# Fitting a nanobody to ribosomal protein uL29

How does a binder grip helices whose few hydrophobic side chains lie among glutamates, lysines and arginines? Covering nonpolar surface is favorable, but taking water from the neighboring charges is costly. That is the problem posed by this site on bacterial large ribosomal subunit protein uL29.

Target sequence: MKAKEIRELSAEELEVKLVELKKDLFNLRLQHATNQLDNPTRIADVKRDIARVNTILRERQLAEKA

Starting nanobody (VHH): QVQLVETGGGLVQPGGSLRLSCTASGFTGHVYSMRWVRQAPGKGLEWLSGIWVLTGVTTYADSVKGRFTISRDNAKNTLYLQMNSLQPDDTAVYFCAAKEYIVDSSTGRIRVVDYWGQGTQVTVSS

Predicted starting complex, target first:
Amino acid sequence: MKAKEIRELSAEELEVKLVELKKDLFNLRLQHATNQLDNPTRIADVKRDIARVNTILRERQLAEKA
Amino acid sequence: QVQLVETGGGLVQPGGSLRLSCTASGFTGHVYSMRWVRQAPGKGLEWLSGIWVLTGVTTYADSVKGRFTISRDNAKNTLYLQMNSLQPDDTAVYFCAAKEYIVDSSTGRIRVVDYWGQGTQVTVSS
């Protein structure tokens, strides 16, 4: 995902997205460990998306009341 | 069914300390955030501190910054408020509150539901 697309999401949408990405990463790691992963660069891409979403989410949470 | 139960309230002398606990159970979705809010006699609700559960980010109202510390034990699903340097003005009912997000399986829409505990009395008096 591009940073522009991530910034269009609400804080709760970002949290849902972050949970989904972490689940994706777990499944990709399982596929890789069982020799079922066709495109191993996908793991790096998901890790990068997790880092971007987490950064933007933290910025918003510091500016808002919980 | 969701339940939030506050404990740890009581009577304390000025300058004293008190630790509140809030045990949460019964959530079906993801706990989004938790917070402490107080209501002094004859006053409205005052937000004190909050925590975003997934990231661990905490924030504080200026009136309590430096004196109060929010924390959470994720394994026990328990929220804490450490209150130091208490003064008579801190006398209030203290509430724990939480927001849960639920993803509607039929529409994919995110719904945020807010839950409140019953409150615990904190009295600061000589």
């Amino acid at each position: 995902m591009k940073a522009k697309e991530i910034r269009e999401l609400s804080a709760e949408e970002l949290e849902v997205k972050l949970v989904e990405l972490k689940k994706d990463l777990f499944n990709l790691r399982l596929q890789h460990a069982t020799n079922q992963l066709d495109n191993p660069t996908r793991i790096a891409d998901v890790k990068r998306d997790i880092a971007r979403v987490n950064t933007i989410l933290r910025e918003r949470q510091l500016a808002e009341k919980a | 069914q969701v339940q939030l139960v506050e404990t740890g309230g009581g009577l304390v002398q000025p300058g004293g300390s008190l630790r509140l606990s809030c045990t949460a159970s019964g959530f079906t979705g993801h706990v989004y955030s938790m917070r402490w809010v107080r209501q002094a006699p004859g006053k409205g609700l005052e937000w004190l501190s909050g925590i975003w559960v997934l990231t661990g980010v905490t924030t504080y109202a200026d009136s309590v910054k430096g004196r109060f510390t929010i924390s959470r034990d994720n394994a026990k699903n328990t929220l804490y408020l450490q209150m130091n340097s208490l003064q008579p003005d801190d006398t209030a009912v203290y509430f724990c509150a939480a927001k849960e997000y639920i993803v509607d399986s039929s529409t994919g829409r995110i719904r945020v539901v807010d839950y409140w505990g019953q409150g615990t009395q904190v009295t600061v008096s000589s």

All structures here are predicted, and each binding outcome is computed from them rather than measured. Numbering runs sequentially along each chain and follows no antibody scheme. Every variant edits the running best, initially the starting nanobody.

## CDR2 and the target's C-terminal end

What does p.Thr59Val do in CDR2?

Prediction: It ranks about the same and is not kept. Threonine grazes target Gln61, Leu62, Glu64 and Ala66, whereas valine rests against Leu62. Trading a hydroxyl for a methyl suits that leucine, but apparently adds little.

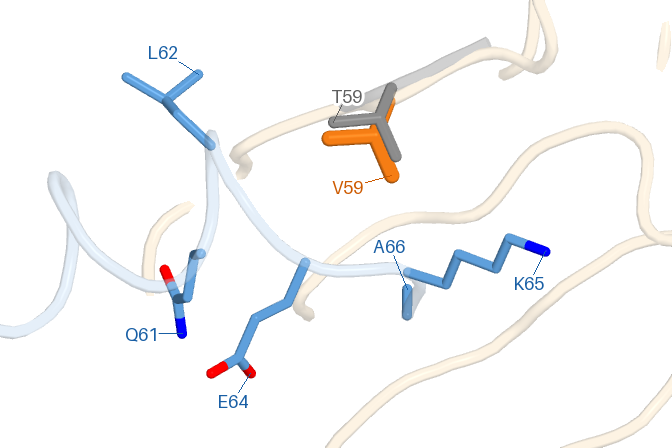
The p.Thr59Val edit near target Gln61, Leu62 and Ala66, with the old side chain gray, the new one orange and target residues blue. Only one of the repeated predictions is pictured each time, with dashes for its possible hydrogen bonds; the text follows the consensus of the predictions, so the two can differ.

How do p.Trp52Arg and p.Val57Gln fare together?

Prediction: The variant is a far poorer predicted binder. In the running best, Trp52 lies against target Gln61, Glu64, Lys65 and Ala66, and Val57 against Arg58, Gln61 and Leu62. The variant cannot be placed reliably. Losing nonpolar surface is a plausible cause, though either edit could be responsible.

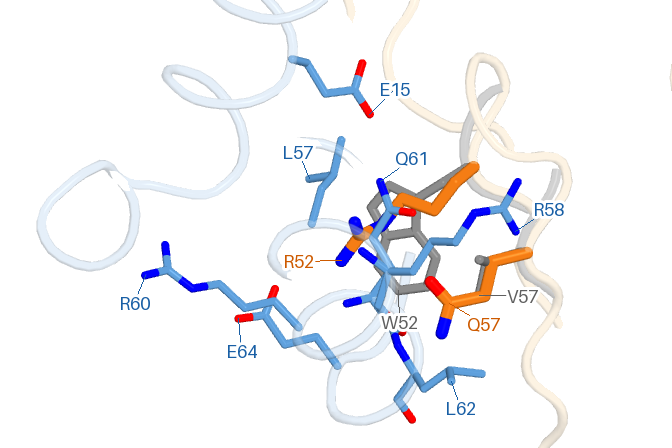
The p.Trp52Arg and p.Val57Gln edits, laid onto the earlier pose, near target Arg58, Gln61 and Glu64.

What about p.Val57Thr with p.Ile110Phe in CDR3?

Prediction: This is a predicted loss. Threonine puts a hydroxyl where valine meets target Leu62, while phenylalanine enlarges a side chain lying on target Glu12, Glu13 and Val16. The new pose is uncertain, and the effects of polarity and bulk cannot be separated.

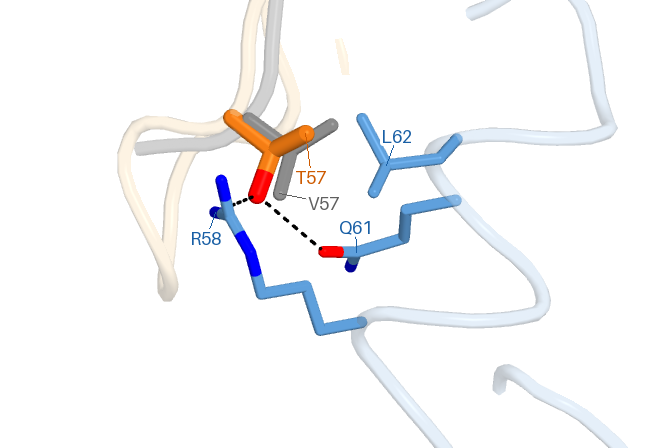
The p.Val57Thr edit beside target Arg58, Gln61 and Leu62.

What happens when p.Gly50Met adds a side chain to CDR2?

Prediction: The variant ranks far lower. Glycine only brushes the target's terminal Ala66, and methionine yields no dependable pose. The chain end may need the space that glycine leaves open.

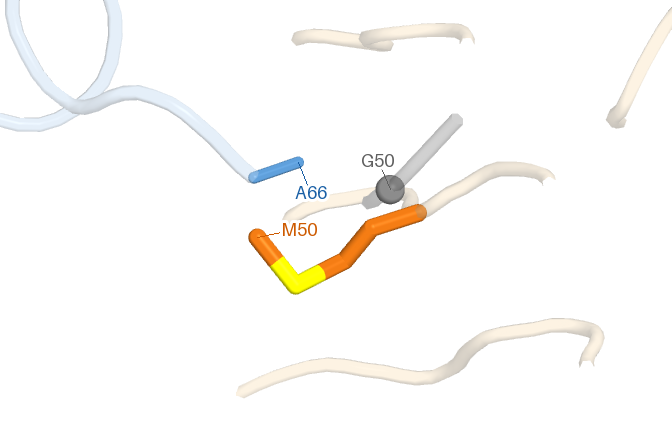
The p.Gly50Met edit beside target Ala66.

How does a different ring, p.Trp52His, compare?

Prediction: It is predicted to bind far worse. Histidine is smaller and more polar, so it probably cannot replace tryptophan's broad contact with target Gln61 and the chain end. Its own placement is unresolved.

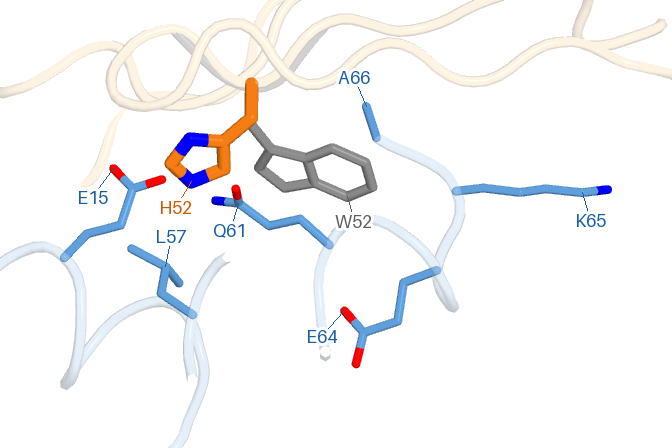
The p.Trp52His edit, laid onto the earlier pose, near target Gln61, Glu64 and Ala66.

And what does a negative charge, p.Val57Asp, do?

Prediction: A large predicted loss follows. Aspartate could in principle pair with target Arg58, but no trustworthy pose emerges. Burying a carboxylate where valine meets Arg58, Gln61 and Leu62 likely costs too much.

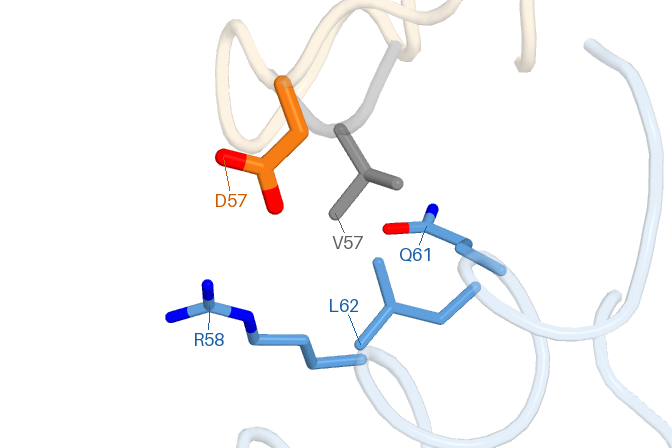
The p.Val57Asp edit beside target Arg58, Gln61 and Leu62.

## CDR1, CDR3 and the helix around target Glu15

What comes of p.Tyr32Ser in CDR1 with p.Tyr101Phe in CDR3?

Prediction: The variant is a far better predicted binder and becomes the running best. Tyr32 lies on target Glu12 and Glu15, whereas Ser32 hydrogen-bonds to Glu15. The ring at binder position 101 shifts from target Glu15 and Val16 to Glu12 and Glu15.

Nearby, binder His30 gains a hydrogen bond to target Glu15 and contact with Val19. Binder Leu54 trades target Glu15 for Lys22, and binder Val112 leaves target Glu12. Reduced bulk may let the loops settle onto the helix, but neither edit earns the credit alone.

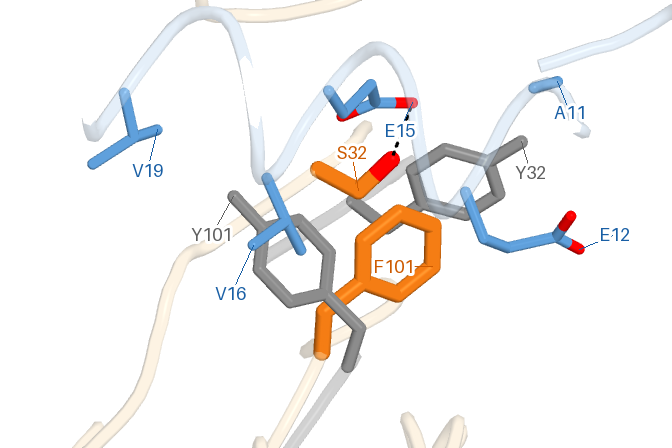
The p.Tyr32Ser and p.Tyr101Phe edits near target Glu12, Glu15, Val16 and Val19.

Where does p.Gly56Tyr in CDR2 with p.Ile110Val rank?

Prediction: The pair ranks lower. Neither residue at position 56 holds a steady target contact. Ile110 covers target Glu12, Glu13 and Val16, while the shorter valine just skims Glu12 and Val16. Lost reach is the likelier cause, though it is not isolated.

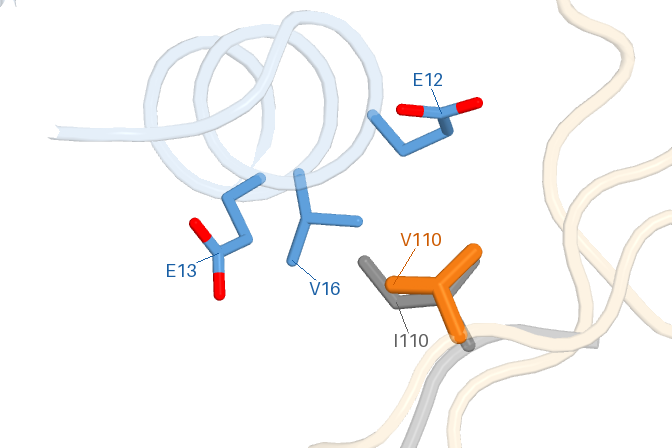
The p.Ile110Val edit beside target Glu12, Glu13 and Val16.

What does the isomer swap p.Ile110Leu do?

Prediction: It is predicted to bind worse. Leucine keeps target Val16 but gives up Glu12 and Glu13, and binder Val103 loses its contact with Val16. Since size is unchanged, the position of the branch seems to matter.

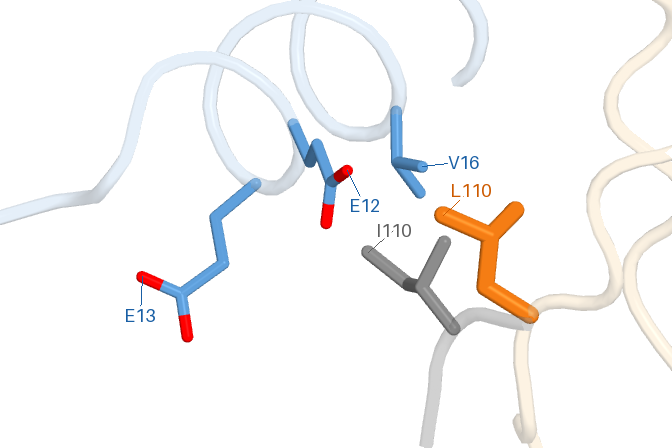
The p.Ile110Leu edit beside target Glu12, Glu13 and Val16.

How does CDR1 respond to p.His30Ile?

Prediction: This is a predicted gain, and the edit is carried forward. Isoleucine gives up histidine's hydrogen bond to target Glu15 but touches Val16 as well as Val19. Binder Leu54 moves from target Lys22 to Glu15 and Val19. Covering the paired valines appears to outweigh the lost bond.

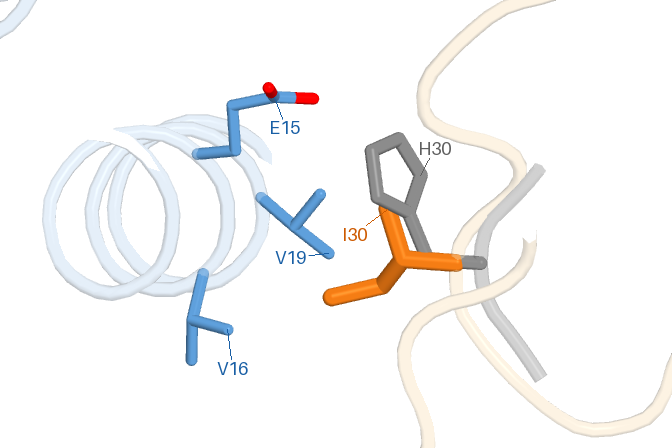
The p.His30Ile edit beside target Glu15, Val16 and Val19.

## The CDR2 turn and its flanks

What results from combining p.Trp52Tyr and p.Gly56Asp?

Prediction: The rank is essentially unchanged, so the running best stays. Tyrosine retains tryptophan's contacts with target Gln61 and Ala66, and hydrogen-bonds to Glu64 and the Lys65 backbone. Gly56 grazes target Arg58, while aspartate finds no lasting partner. Another large aromatic thus seems acceptable at 52, at least in this pairing.

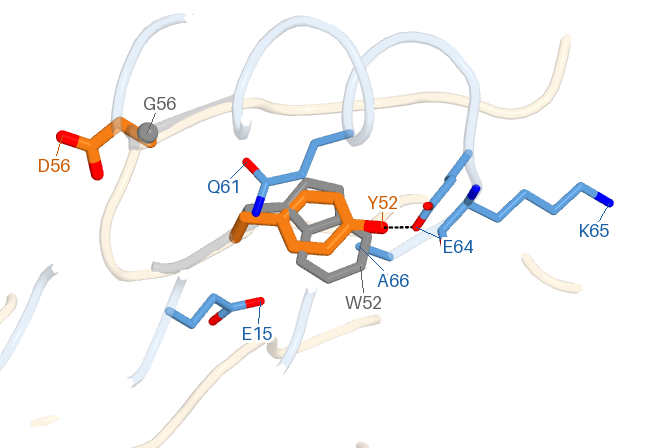
The p.Trp52Tyr and p.Gly56Asp edits with target Gln61, Glu64, Lys65 and Ala66.

What does a single methyl, p.Gly50Ala, change?

Prediction: The variant is a poorer predicted binder. Alanine presses on target Ala66 and binder Trp52 gains target Glu64, but binder Ser33 loses Ala66. As with methionine, filling this space may displace the target's end.

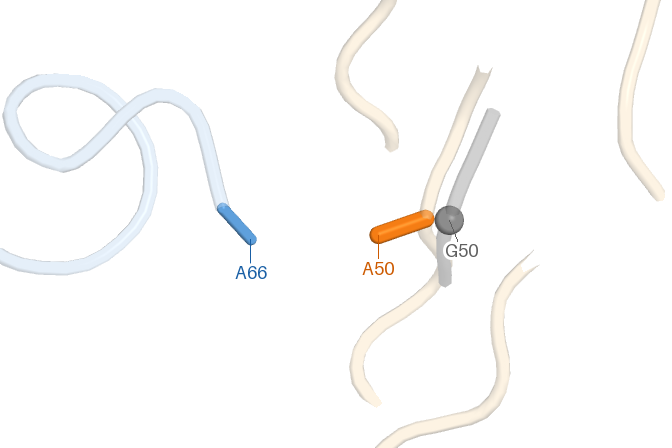
The p.Gly50Ala edit beside target Ala66.

How does p.Gly56Val fare?

Prediction: It ranks about level and is not adopted. Valine, like glycine, hardly reaches target Arg58, suggesting that this position contributes little.

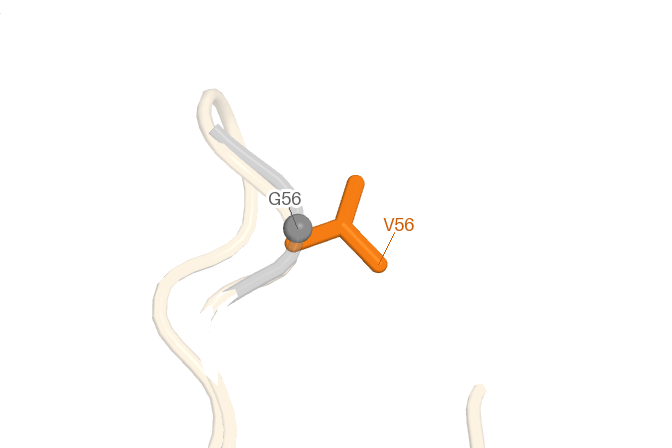
The p.Gly56Val edit, with no target residue close enough to draw.

## The loops across both helices

What follows when p.Phe101Leu replaces a CDR3 ring?

Prediction: The variant ranks higher and becomes the running best. Leucine keeps phenylalanine's contacts with target Glu12 and Glu15, and binder Lys99 now forms a salt bridge with Glu12. Binder Arg35 and Trp52 gain target Ala66 and Glu64, respectively, though binder Leu54 loses target Leu18. The smaller side chain may help by making room for its neighbors.

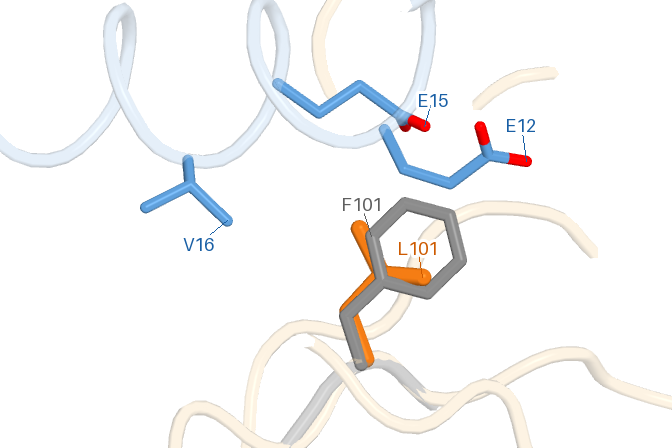
The p.Phe101Leu edit beside target Glu12, Glu15 and Val16.

What do p.Ser32Tyr in CDR1 and p.Thr55Lys in CDR2 do together?

Prediction: They bring a large predicted loss. Tyrosine lies on target Glu12 and Glu15 without serine's hydrogen bond. Thr55 fits against target Leu57 and Arg58 and hydrogen-bonds to Gln61, whereas lysine reaches Asn54 and approaches the target's Lys22. Binder Val57 loses target Arg58 and Gln61, and binder Leu54 trades target Val19 for Leu18. Charge repulsion and renewed bulk could both contribute.

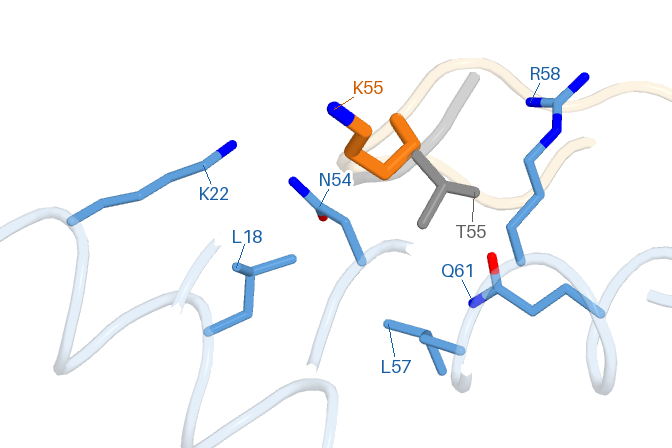
The p.Thr55Lys edit near target Lys22, Asn54, Leu57, Arg58 and Gln61.

Where does p.Ile30Tyr stand?

Prediction: It ranks lower. Tyrosine keeps target Val19 but loses Val16, although binder Leu54 picks up target Leu18. Like histidine, this flat ring seems to fit the paired valines less well than isoleucine does.

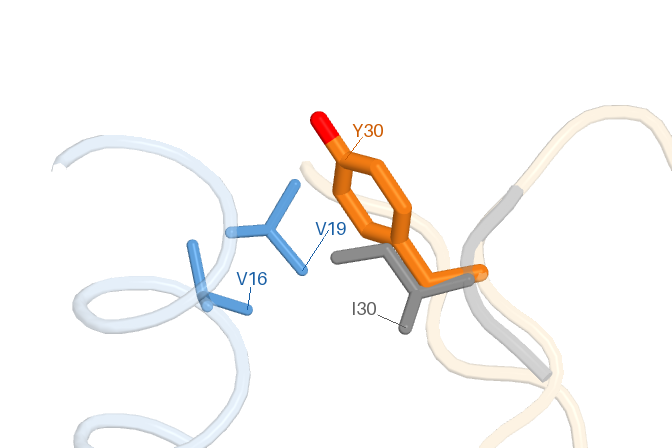
The p.Ile30Tyr edit beside target Val16 and Val19.

What is the effect of p.Trp52Ser?

Prediction: The variant is predicted to bind far worse. Serine hydrogen-bonds to target Gln61 but lacks tryptophan's packing against Gln61, Glu64 and Ala66. Binder Ser33, Arg35 and Trp47 all lose interactions with Ala66. New contacts from binder Thr59 to target Lys65 and binder Val112 to target Glu12 do not compensate. A large ring probably holds the target's end in place.

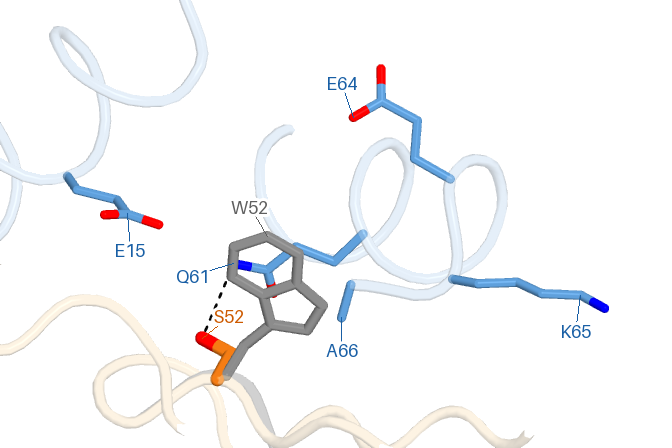
The p.Trp52Ser edit near target Gln61, Glu64, Lys65 and Ala66.

How does p.Gly50Ala behave alongside p.Leu54Phe in CDR2?

Prediction: The pair gives a predicted loss. Here alanine, like glycine, only grazes target Ala66. Phenylalanine keeps leucine's contact with target Val19, drops Glu15 and makes a backbone hydrogen bond to Lys22. Binder Ser33 loses Ala66, and binder Lys99 loses its salt bridge. Because p.Gly50Ala alone also ranks lower, phenylalanine's share is unclear.

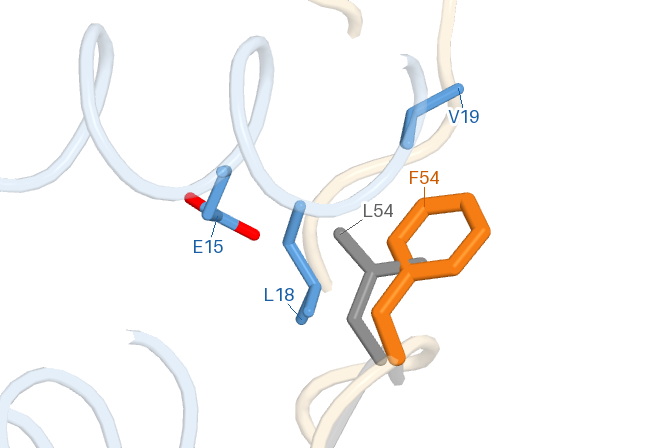
The p.Leu54Phe edit beside target Glu15, Leu18 and Val19.

## The whole interface

The overall best carries p.His30Ile, p.Tyr32Ser and p.Tyr101Leu, the last by way of phenylalanine. It is a far better predicted binder than the start, and its interface is modelled with confidence.

Its sequence: QVQLVETGGGLVQPGGSLRLSCTASGFTGIVSSMRWVRQAPGKGLEWLSGIWVLTGVTTYADSVKGRFTISRDNAKNTLYLQMNSLQPDDTAVYFCAAKELIVDSSTGRIRVVDYWGQGTQVTVSS

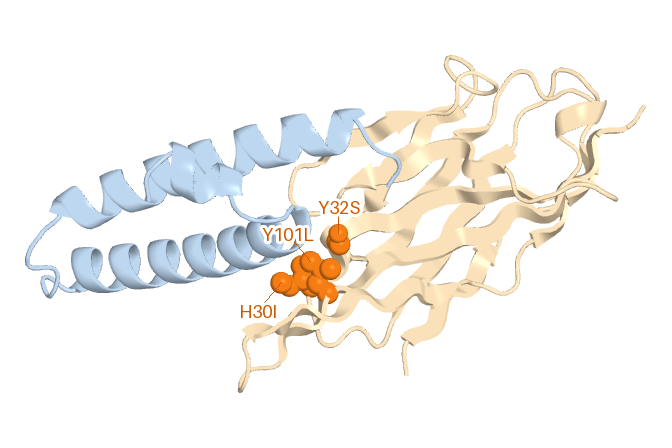
The whole final complex, with the target pale blue, the binder pale orange and side chains that differ from the start as orange spheres.

What, then, does this target want? Along its helix from Glu12 to Val19, the predictions favor branched aliphatic side chains on the binder: Ile30 over the valines, Leu101 against the glutamates, and Ile110 in preference to leucine. Binder Ser32 and Lys99 supply polar partners for target Glu15 and Glu12, though neither is tested alone.

At the target's C-terminal end, the predictions favor a large aromatic at binder position 52, nonpolar valine at 57 and glycine at 50, with Thr55 retained to hydrogen-bond to target Gln61. Binder positions 56 and 59 appear more tolerant. The predictions argue against filling the space at 50, small polar residues at 52, a carboxylate at 57 and polar rings at 30, and, from paired edits only, against tyrosine at 32 or lysine at 55.